Editing a minibinder against a Sphingomonas PqqD family protein

The binder covers a largely hydrophobic, methionine-rich patch on the β-strands of its target, a PqqD family protein from an unclassified Sphingomonas, and reaches onto the neighbouring helices. All structures and binding outcomes here are computed, not measured.

Target sequence: MNDMTLDDGSMIARNEALVAAQVGDQAMLMDLDSGAMFQLNRTGARIWELVETPCTLADLIAALERGFPGGGDTLRDDVVAFVAQMRETGLLEISA

Starting binder, 74 residues: MSKFEKPKSLKDEGYPEDYKIEIEELDEEGIPYRVIVKDKDGKVKYEFFLDENVDPEEFAKAAYELLEIFKKKN

Computed backbone of the complex, before any changes:
Amino acid sequence: MNDMTLDDGSMIARNEALVAAQVGDQAMLMDLDSGAMFQLNRTGARIWELVETPCTLADLIAALERGFPGGGDTLRDDVVAFVAQMRETGLLEISA
Amino acid sequence: MSKFEKPKSLKDEGYPEDYKIEIEELDEEGIPYRVIVKDKDGKVKYEFFLDENVDPEEFAKAAYELLEIFKKKN
Repeated sequence: MNDMTLDDGSMIARNEALVAAQVGDQAMLMDLDSGAMFQLNRTGARIWELVETPCTLADLIAALERGFPGGGDTLRDDVVAFVAQMRETGLLEISA
Repeated sequence: MSKFEKPKSLKDEGYPEDYKIEIEELDEEGIPYRVIVKDKDGKVKYEFFLDENVDPEEFAKAAYELLEIFKKKN
């Protein structure tokens, strides 16, 4: 994976073209411009939920720590990886 | 710690007005169902694997609802 520089102040927002449906602890998303559909697992669906309004990476991690207390020391790295993948796929926009 | 799998995406092949959504029961523990979205010619456009915590009929309904939104906007 190419190194994408994310820091605690990076602002994370939804791509506005997407709409979502929550199903259980997962989500299905659709890009209204292209018709592309995506499935998010439990963690991705939670991230999507938490960025309903734009928030910083630090705020996102703090919220996820409260929701996944068993995440341990690797939670930050996992969240950064999830956010990077969601950005790469076009689901999230990130501004420094 | 769960891996985040890359979201599956579709080819940009126009509007999905005639898509069919099928639920297939799988003989695999932990992944009892998949939801398949096919175009009018029967070609699989999307394939979603569901764990035991996701109701396949609810997932298929959500897919239909999103497709209807896309159709109405395009």

The binder's helix lies across target M28, M30 and L32, its fourth strand meets target M37 and Q39, and its N-terminus touches the target's helices. Each design edits the parent, the best binder so far, and edits carry forward only where stated. Edited positions belong to the binder, and the residues they touch belong to the target.

Design 1. P7I changes a first-strand proline touching F38 and T89. Y46F and F48S change fourth-strand rings, the former on A36 and M37, the latter on M28, M37 and Q39. Modelled with the target, this variant seems a weaker binder. I7 pairs with the M37 backbone, F46 meets M28 and Q39, and S48 hydrogen-bonds to Q39, while binder F49 loses its bond there. The new bonds may not repay the missing ring at 48.

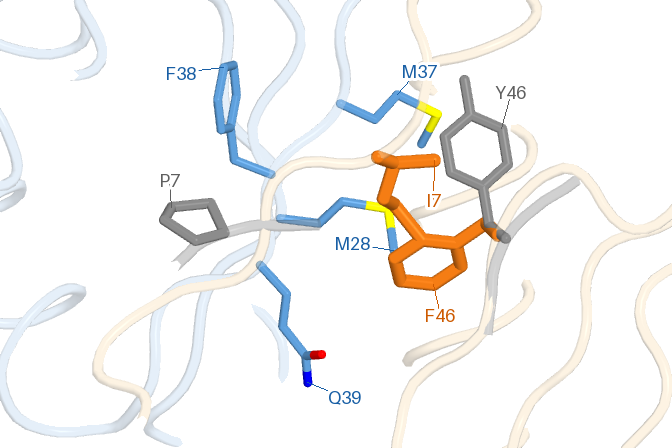
P7I and Y46F near target M28, M37, F38 and Q39, with the parent overlaid on the new pose, old side chains gray, new ones orange and target residues blue. These views use one predicted model apiece and draw its polar contacts as dashes; only those that persist from model to model count as bonds in the text.

Design 2. P7Y replaces the same proline. In the helix, A63M enlarges a residue on M28, and F70H changes a ring on M30, L32, S34 and G35. The binder is expected to bind less tightly. M63 adds M37, but Y7 finds no stable partner, and H70 gives up S34 and G35 while bonding to the L32 backbone. Lost packing plausibly outweighs the additions.

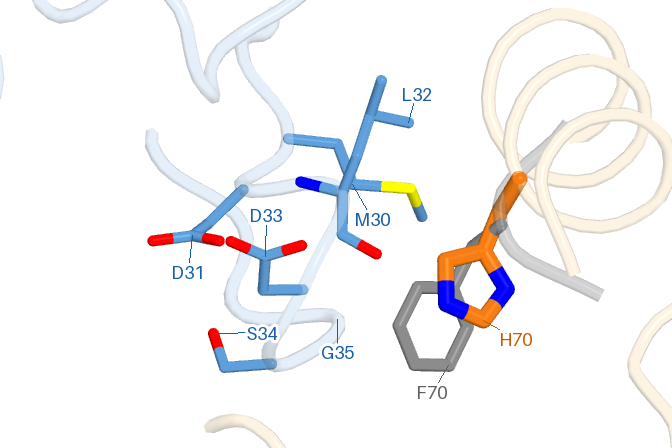
F70H beside target M30 through G35.

Design 3. S9N changes a first-strand residue with no lasting contact, and L10P a loop residue grazing G35 and A36. As I read the prediction, this is a gain for binding. Neither new residue holds the target, but binder Y19 and V37 reach M37, and binder L66 adds A20. Proline may help indirectly by stiffening the loop. Both edits carry forward.

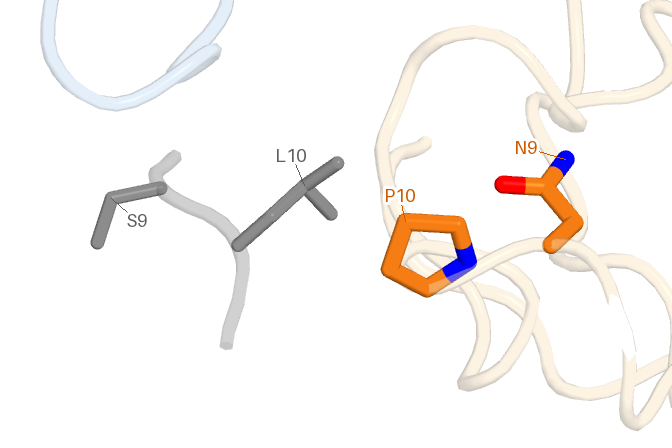
S9N and L10P, with the parent overlaid on the new pose and no target residue near enough to draw.

Design 4. K45V changes a fourth-strand residue without a stable partner, A63L the alanine on M28, and F70Y the ring on M30 and the adjoining loop. Checked in silico, this looks like a downgrade. L63 adds M37 and Y70 keeps the old contacts, but binder Y19, V37 and Y46 lose interactions with M37. Extra bulk at 63 may disturb that neighbourhood.

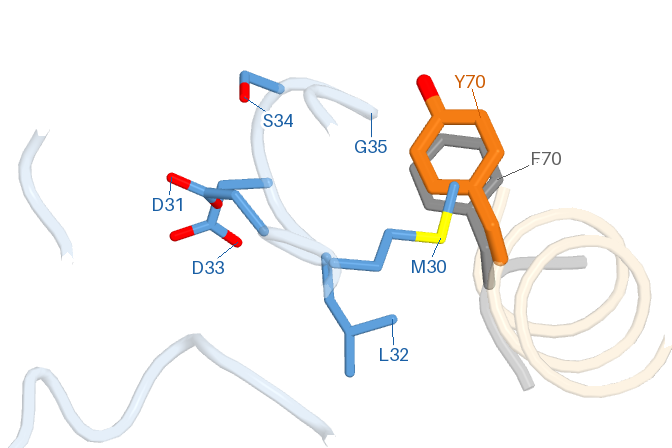
F70Y beside target M30 through G35.

Design 5. F48V, F59V and F70G remove three rings, including helix residue F59, which covers V23, M28 and Q39. The predicted outcome against the parent is a loss. The binder shifts, V59 keeps only M28, and V48 and G70 scarcely reach the target. Small residues probably leave this hydrophobic surface poorly covered.

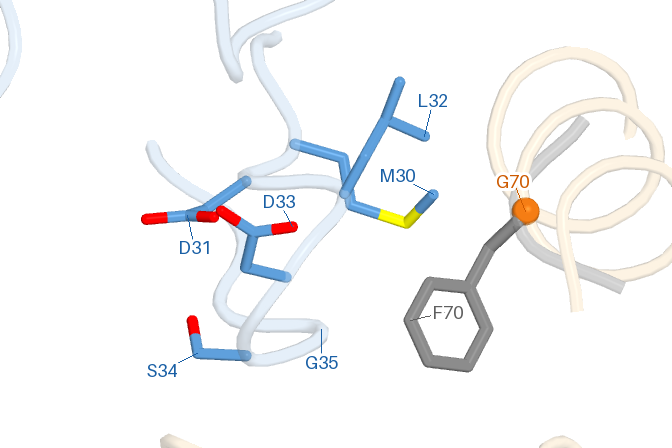
F70G beside target M30 through G35.

Design 6. L66A shortens a helix leucine nestled among V19, A20, A21, M28, L29 and M30, and F70P replaces the ring a turn later. Once these edits are made, predicted binding is far looser. No reliable pose emerges. Alanine presumably underfills the site, and proline may distort the helix.

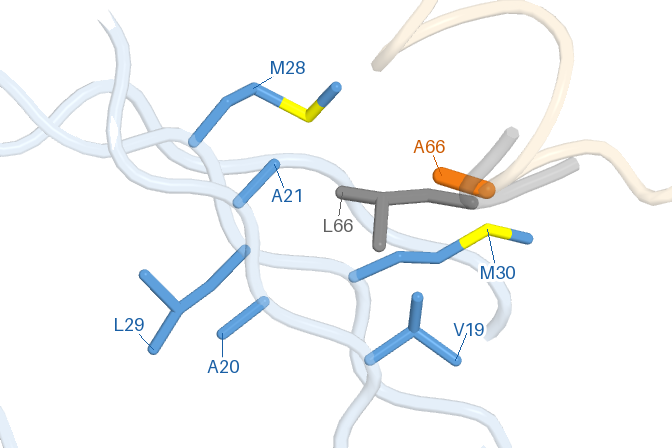
L66A with target V19 through A21 and M28 through M30.

Design 7. F48H changes the ring on M28, M37 and Q39, V54L a loop residue on V23 and Q26, and L66Y the nestled leucine. The modelled variant seems a much weaker binder. Its placement is too uncertain to read contacts, though tyrosine may be too bulky at 66 and histidine too polar at 48.

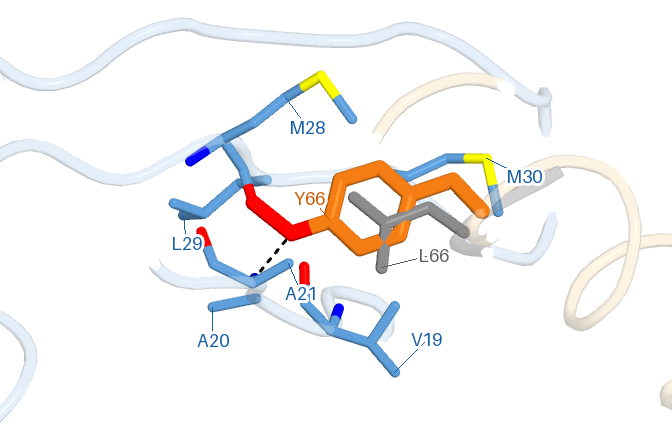
L66Y with target V19 through A21 and M28 through M30.

Design 8. F48R and F70L replace rings lying on methionines, and K73Q changes a helix residue on L32. With these edits, the binder is expected to hold less tightly. The pose moves. Q73 keeps L32, but R48 retains only Q39, and L70 only M30 and L32. A charged group likely suits M28 and M37 poorly.

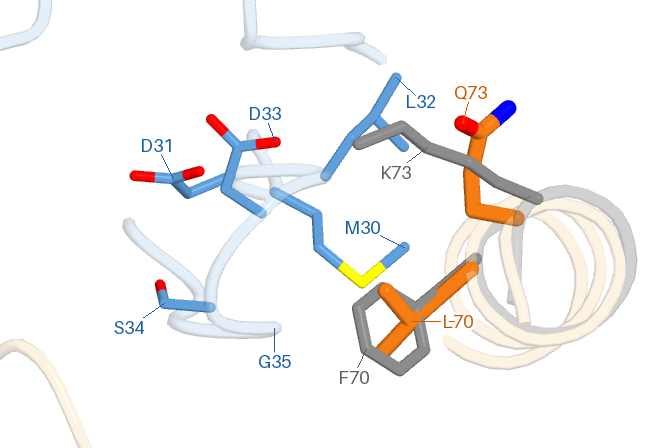
F70L and K73Q beside target M30 through G35.

Design 9. Y46K replaces a ring that touches A36 and M37 and bonds to the M37 backbone. F49Q changes a fourth-strand residue whose backbone bonds to Q39. I read the prediction as a loss for binding. Both new residues merely graze the target, and binder Y19 and V37 leave M37. The strand seems to loosen, despite a new bond from binder D51 to Q26.

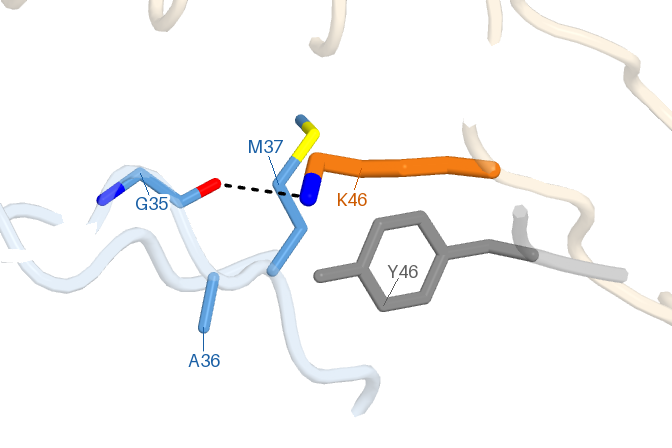
Y46K near target G35, A36 and M37.

Design 10. E58D shortens a helix residue brushing V23, L66K charges the nestled position, and F70V shrinks the ring on M30 and L32. In silico, this looks like a major downgrade. There is no dependable pose to inspect, but burying lysine among hydrophobic residues is a plausible cost.

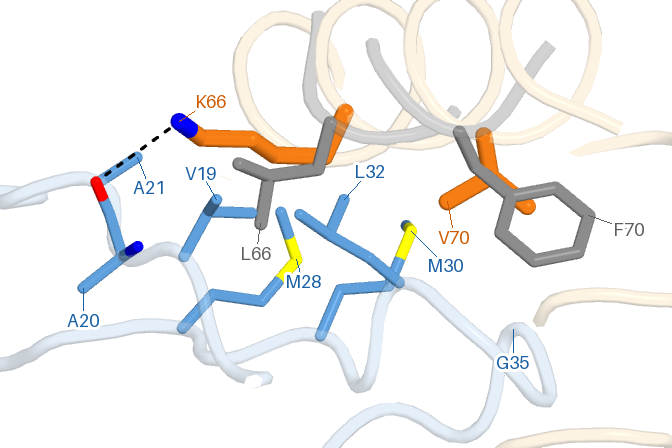
L66K and F70V near target V19, M28, M30 and L32.

Design 11. L50F enlarges a fourth-strand residue skimming Q26 and Q39, and L67V shortens a helix residue on M30. Relative to the parent, the computed outcome is a loss. F50 settles on both glutamines, but V67 nearly leaves M30, binder F59 loses Q39 and binder F70 loses S34. The added ring may displace existing packing.

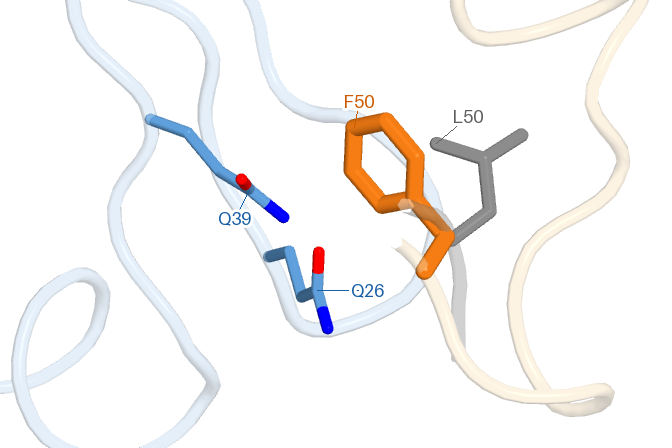
L50F near target Q26 and Q39.

Design 12. L50F returns with F49Y, at the residue whose backbone bonds to Q39. With this pair in place, the modelled binder binds more loosely. F50 again meets both glutamines, and Y49 loses the bond. Binder F59 again leaves Q39, strengthening the suspicion that the rings at 50 and 59 compete.

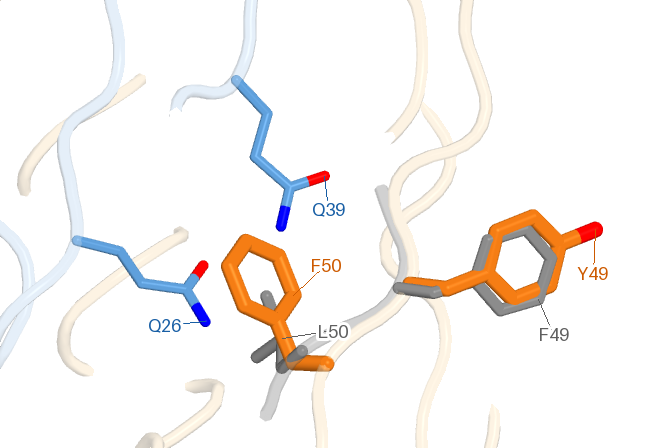
L50F and F49Y near target Q26 and Q39.

Design 13. D51R reverses a loop charge that touches Q26 and sits near the like-charged D25, while F70V again removes the helix ring. Modelled in complex, this seems a weaker binder. The pose shifts, R51 finds no lasting partner, V70 lacks the S34 contact, and binder I69 leaves L32. Any relief of repulsion apparently fails to cover the lost packing.

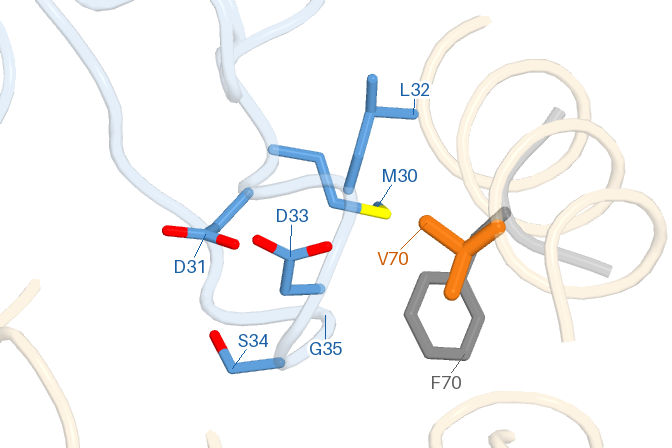
F70V beside target M30 through G35.

Design 14. K6M and P7I change first-strand residues with no stable contact in this parent, and F70Y adds a hydroxyl to the helix ring. The binder is expected to bind more tightly. In a shifted pose, M6 sits among F38, L40, F82, Q85, M86, T89 and L91, I7 pairs with the Q39 backbone, and Y70 keeps the ring's contacts. The backbone of binder K3 bonds to N41 and T43, although several interactions with M37 go. Flexible, nonpolar methionine filling a hydrophobic pocket is an attractive explanation, but no design isolates it. All three edits carry forward.

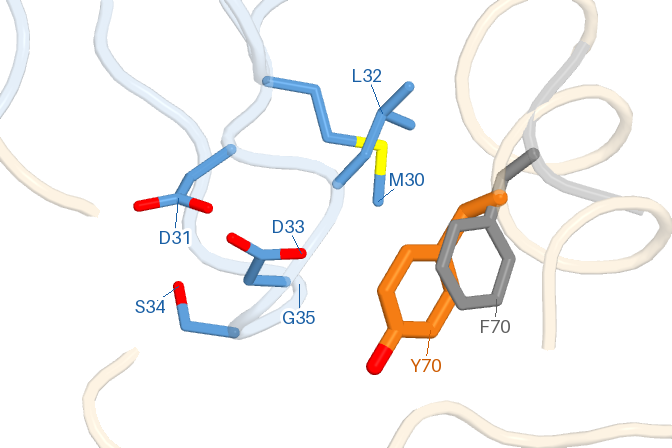
F70Y beside target M30 through G35.

Design 15. S2P changes an N-terminal serine hydrogen-bonded to D78, E28I a loop residue without a steady partner, and L67I a leucine now on M37. To my eye, the prediction is a loss for binding. P2 touches F68 and G71 instead, I67 keeps M37, and binder Y15 reaches M30 and G35. Losing the D78 bond may be the cost.

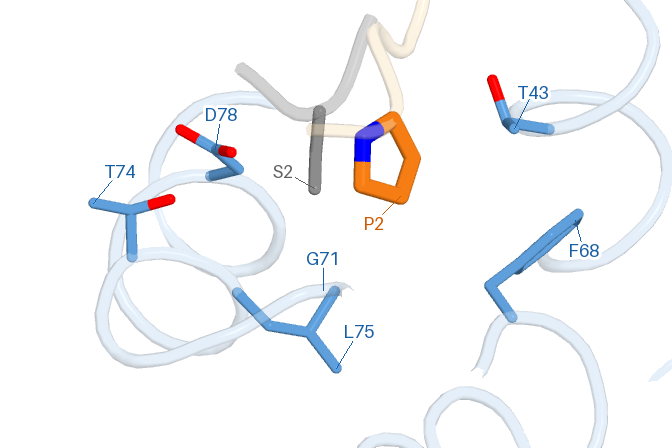
S2P near target F68, G71 and D78.

Design 16. E5L changes a loop residue bonded through its backbone to N41, and F49H the residue similarly bonded to Q39. Checked computationally, the pair looks like a downgrade. L5 preserves the N41 bonds, but H49 only brushes Q39, and binder N74 loses its bond to L32. Every replacement of F49 drops the Q39 bond, suggesting that phenylalanine helps position the strand.

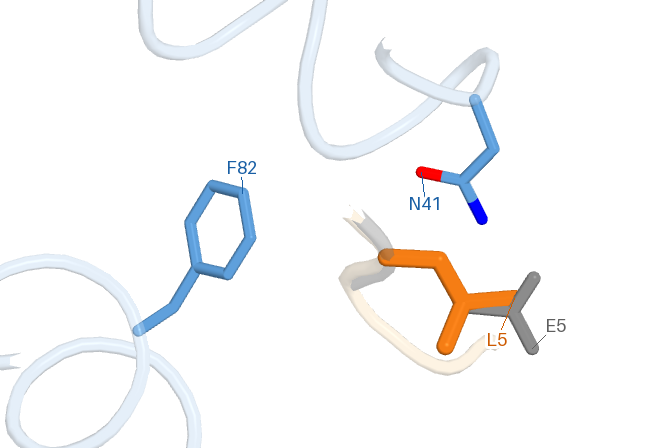
E5L near target N41 and F82.

Design 17. L66E changes the leucine now on V19, M28 and M30, and Y70H the ring on M30, L32, S34 and G35. The predicted outcome against the parent is a loss. E66 stays seated and adds M37, but binder I69, H70 and N74 lose their hold on L32. A charge in hydrophobic surroundings and the released loop probably both contribute.

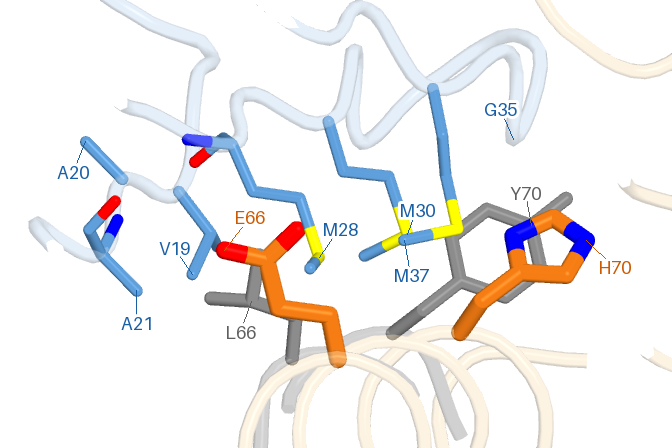
L66E and Y70H near target V19, M28, M30, G35 and M37.

Design 18. K11P changes a loop lysine with no lasting contact, and Y46N a tyrosine now touching M37 and bonded to the G35 backbone. Once these edits are made, predicted binding is tighter. N46 lets go, but P11 rests on G35 and A36, binder N9 meets M37, and binder Y15 touches M30 and bonds to the G35 backbone. The loop seems to take over the site that Y46 vacates. Both edits carry forward.

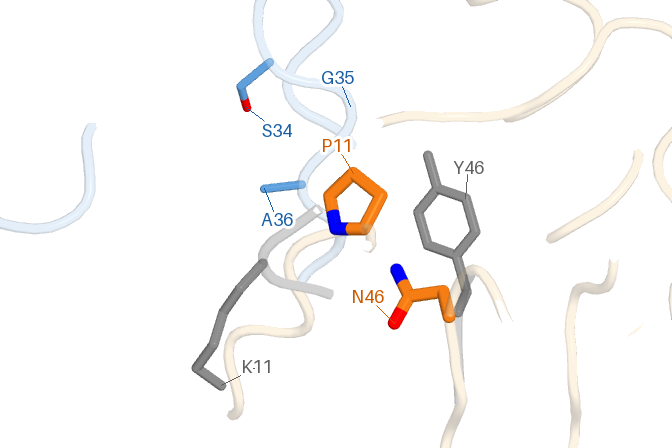
K11P and Y46N near target S34, G35 and A36, with the parent overlaid on the new pose.

Design 19. P11K restores lysine at the position on G35 and A36, and Y15F removes the hydroxyl from the loop tyrosine on M30 and G35. The modelled variant seems a far weaker binder. K11 hardly reaches the target, F15 has no stable contact, and binder E58 loses its bond to G24. Proline's rigidity, tyrosine's hydrogen bond or both may hold this loop in place.

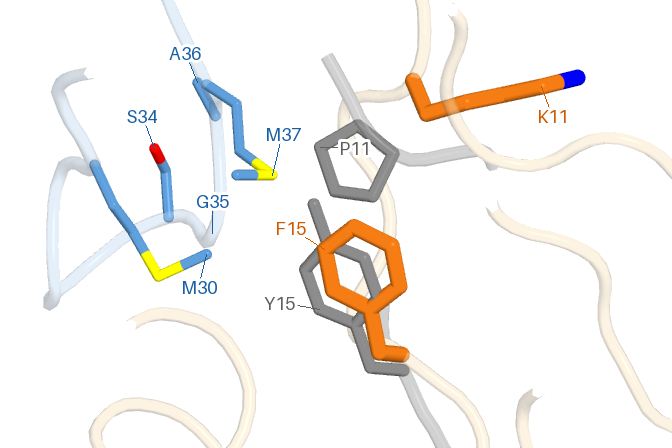
P11K and Y15F near target M30, G35 and A36.

The best overall is design 18, which carries K6M, P7I, S9N, L10P, K11P, Y46N and F70Y. It is predicted to bind far better than the starting binder, with a confidently modelled interface.

Final binder: MSKFEMIKNPPDEGYPEDYKIEIEELDEEGIPYRVIVKDKDGKVKNEFFLDENVDPEEFAKAAYELLEIYKKKN

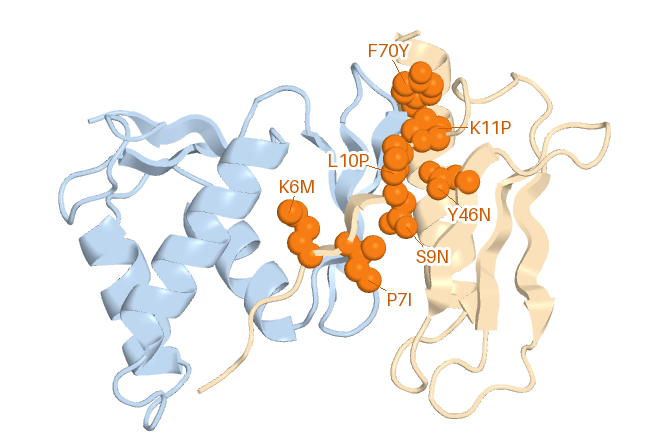
The final complex, with the target pale blue, the binder pale orange and side chains that differ from the start as orange spheres.

The predictions favor a binder whose N-terminal segment runs along the target's strand, with the backbones of binder positions 5, 7 and 9 paired to target N41, Q39 and M37. Hydrophobic side chains anchor that segment: binder F4 among the target's helices, and binder M6 between strand and helices. In the following loop, they favor proline at 11 together with tyrosine at 15, against target M30, G35 and A36. With that arrangement, position 46 needs no ring.

Over the target's methionines, the predictions favor phenylalanine at binder positions 48 and 59, a small residue at 63, leucine at 66 and 67, and phenylalanine or tyrosine at 70, reaching target L32. They disfavor designs that charge or resize 66, strip the ring from 48 or 70, put histidine at either, replace F49 or add a ring at 50. Because every design combines edits, these preferences are inferences, firmest where a pattern recurs.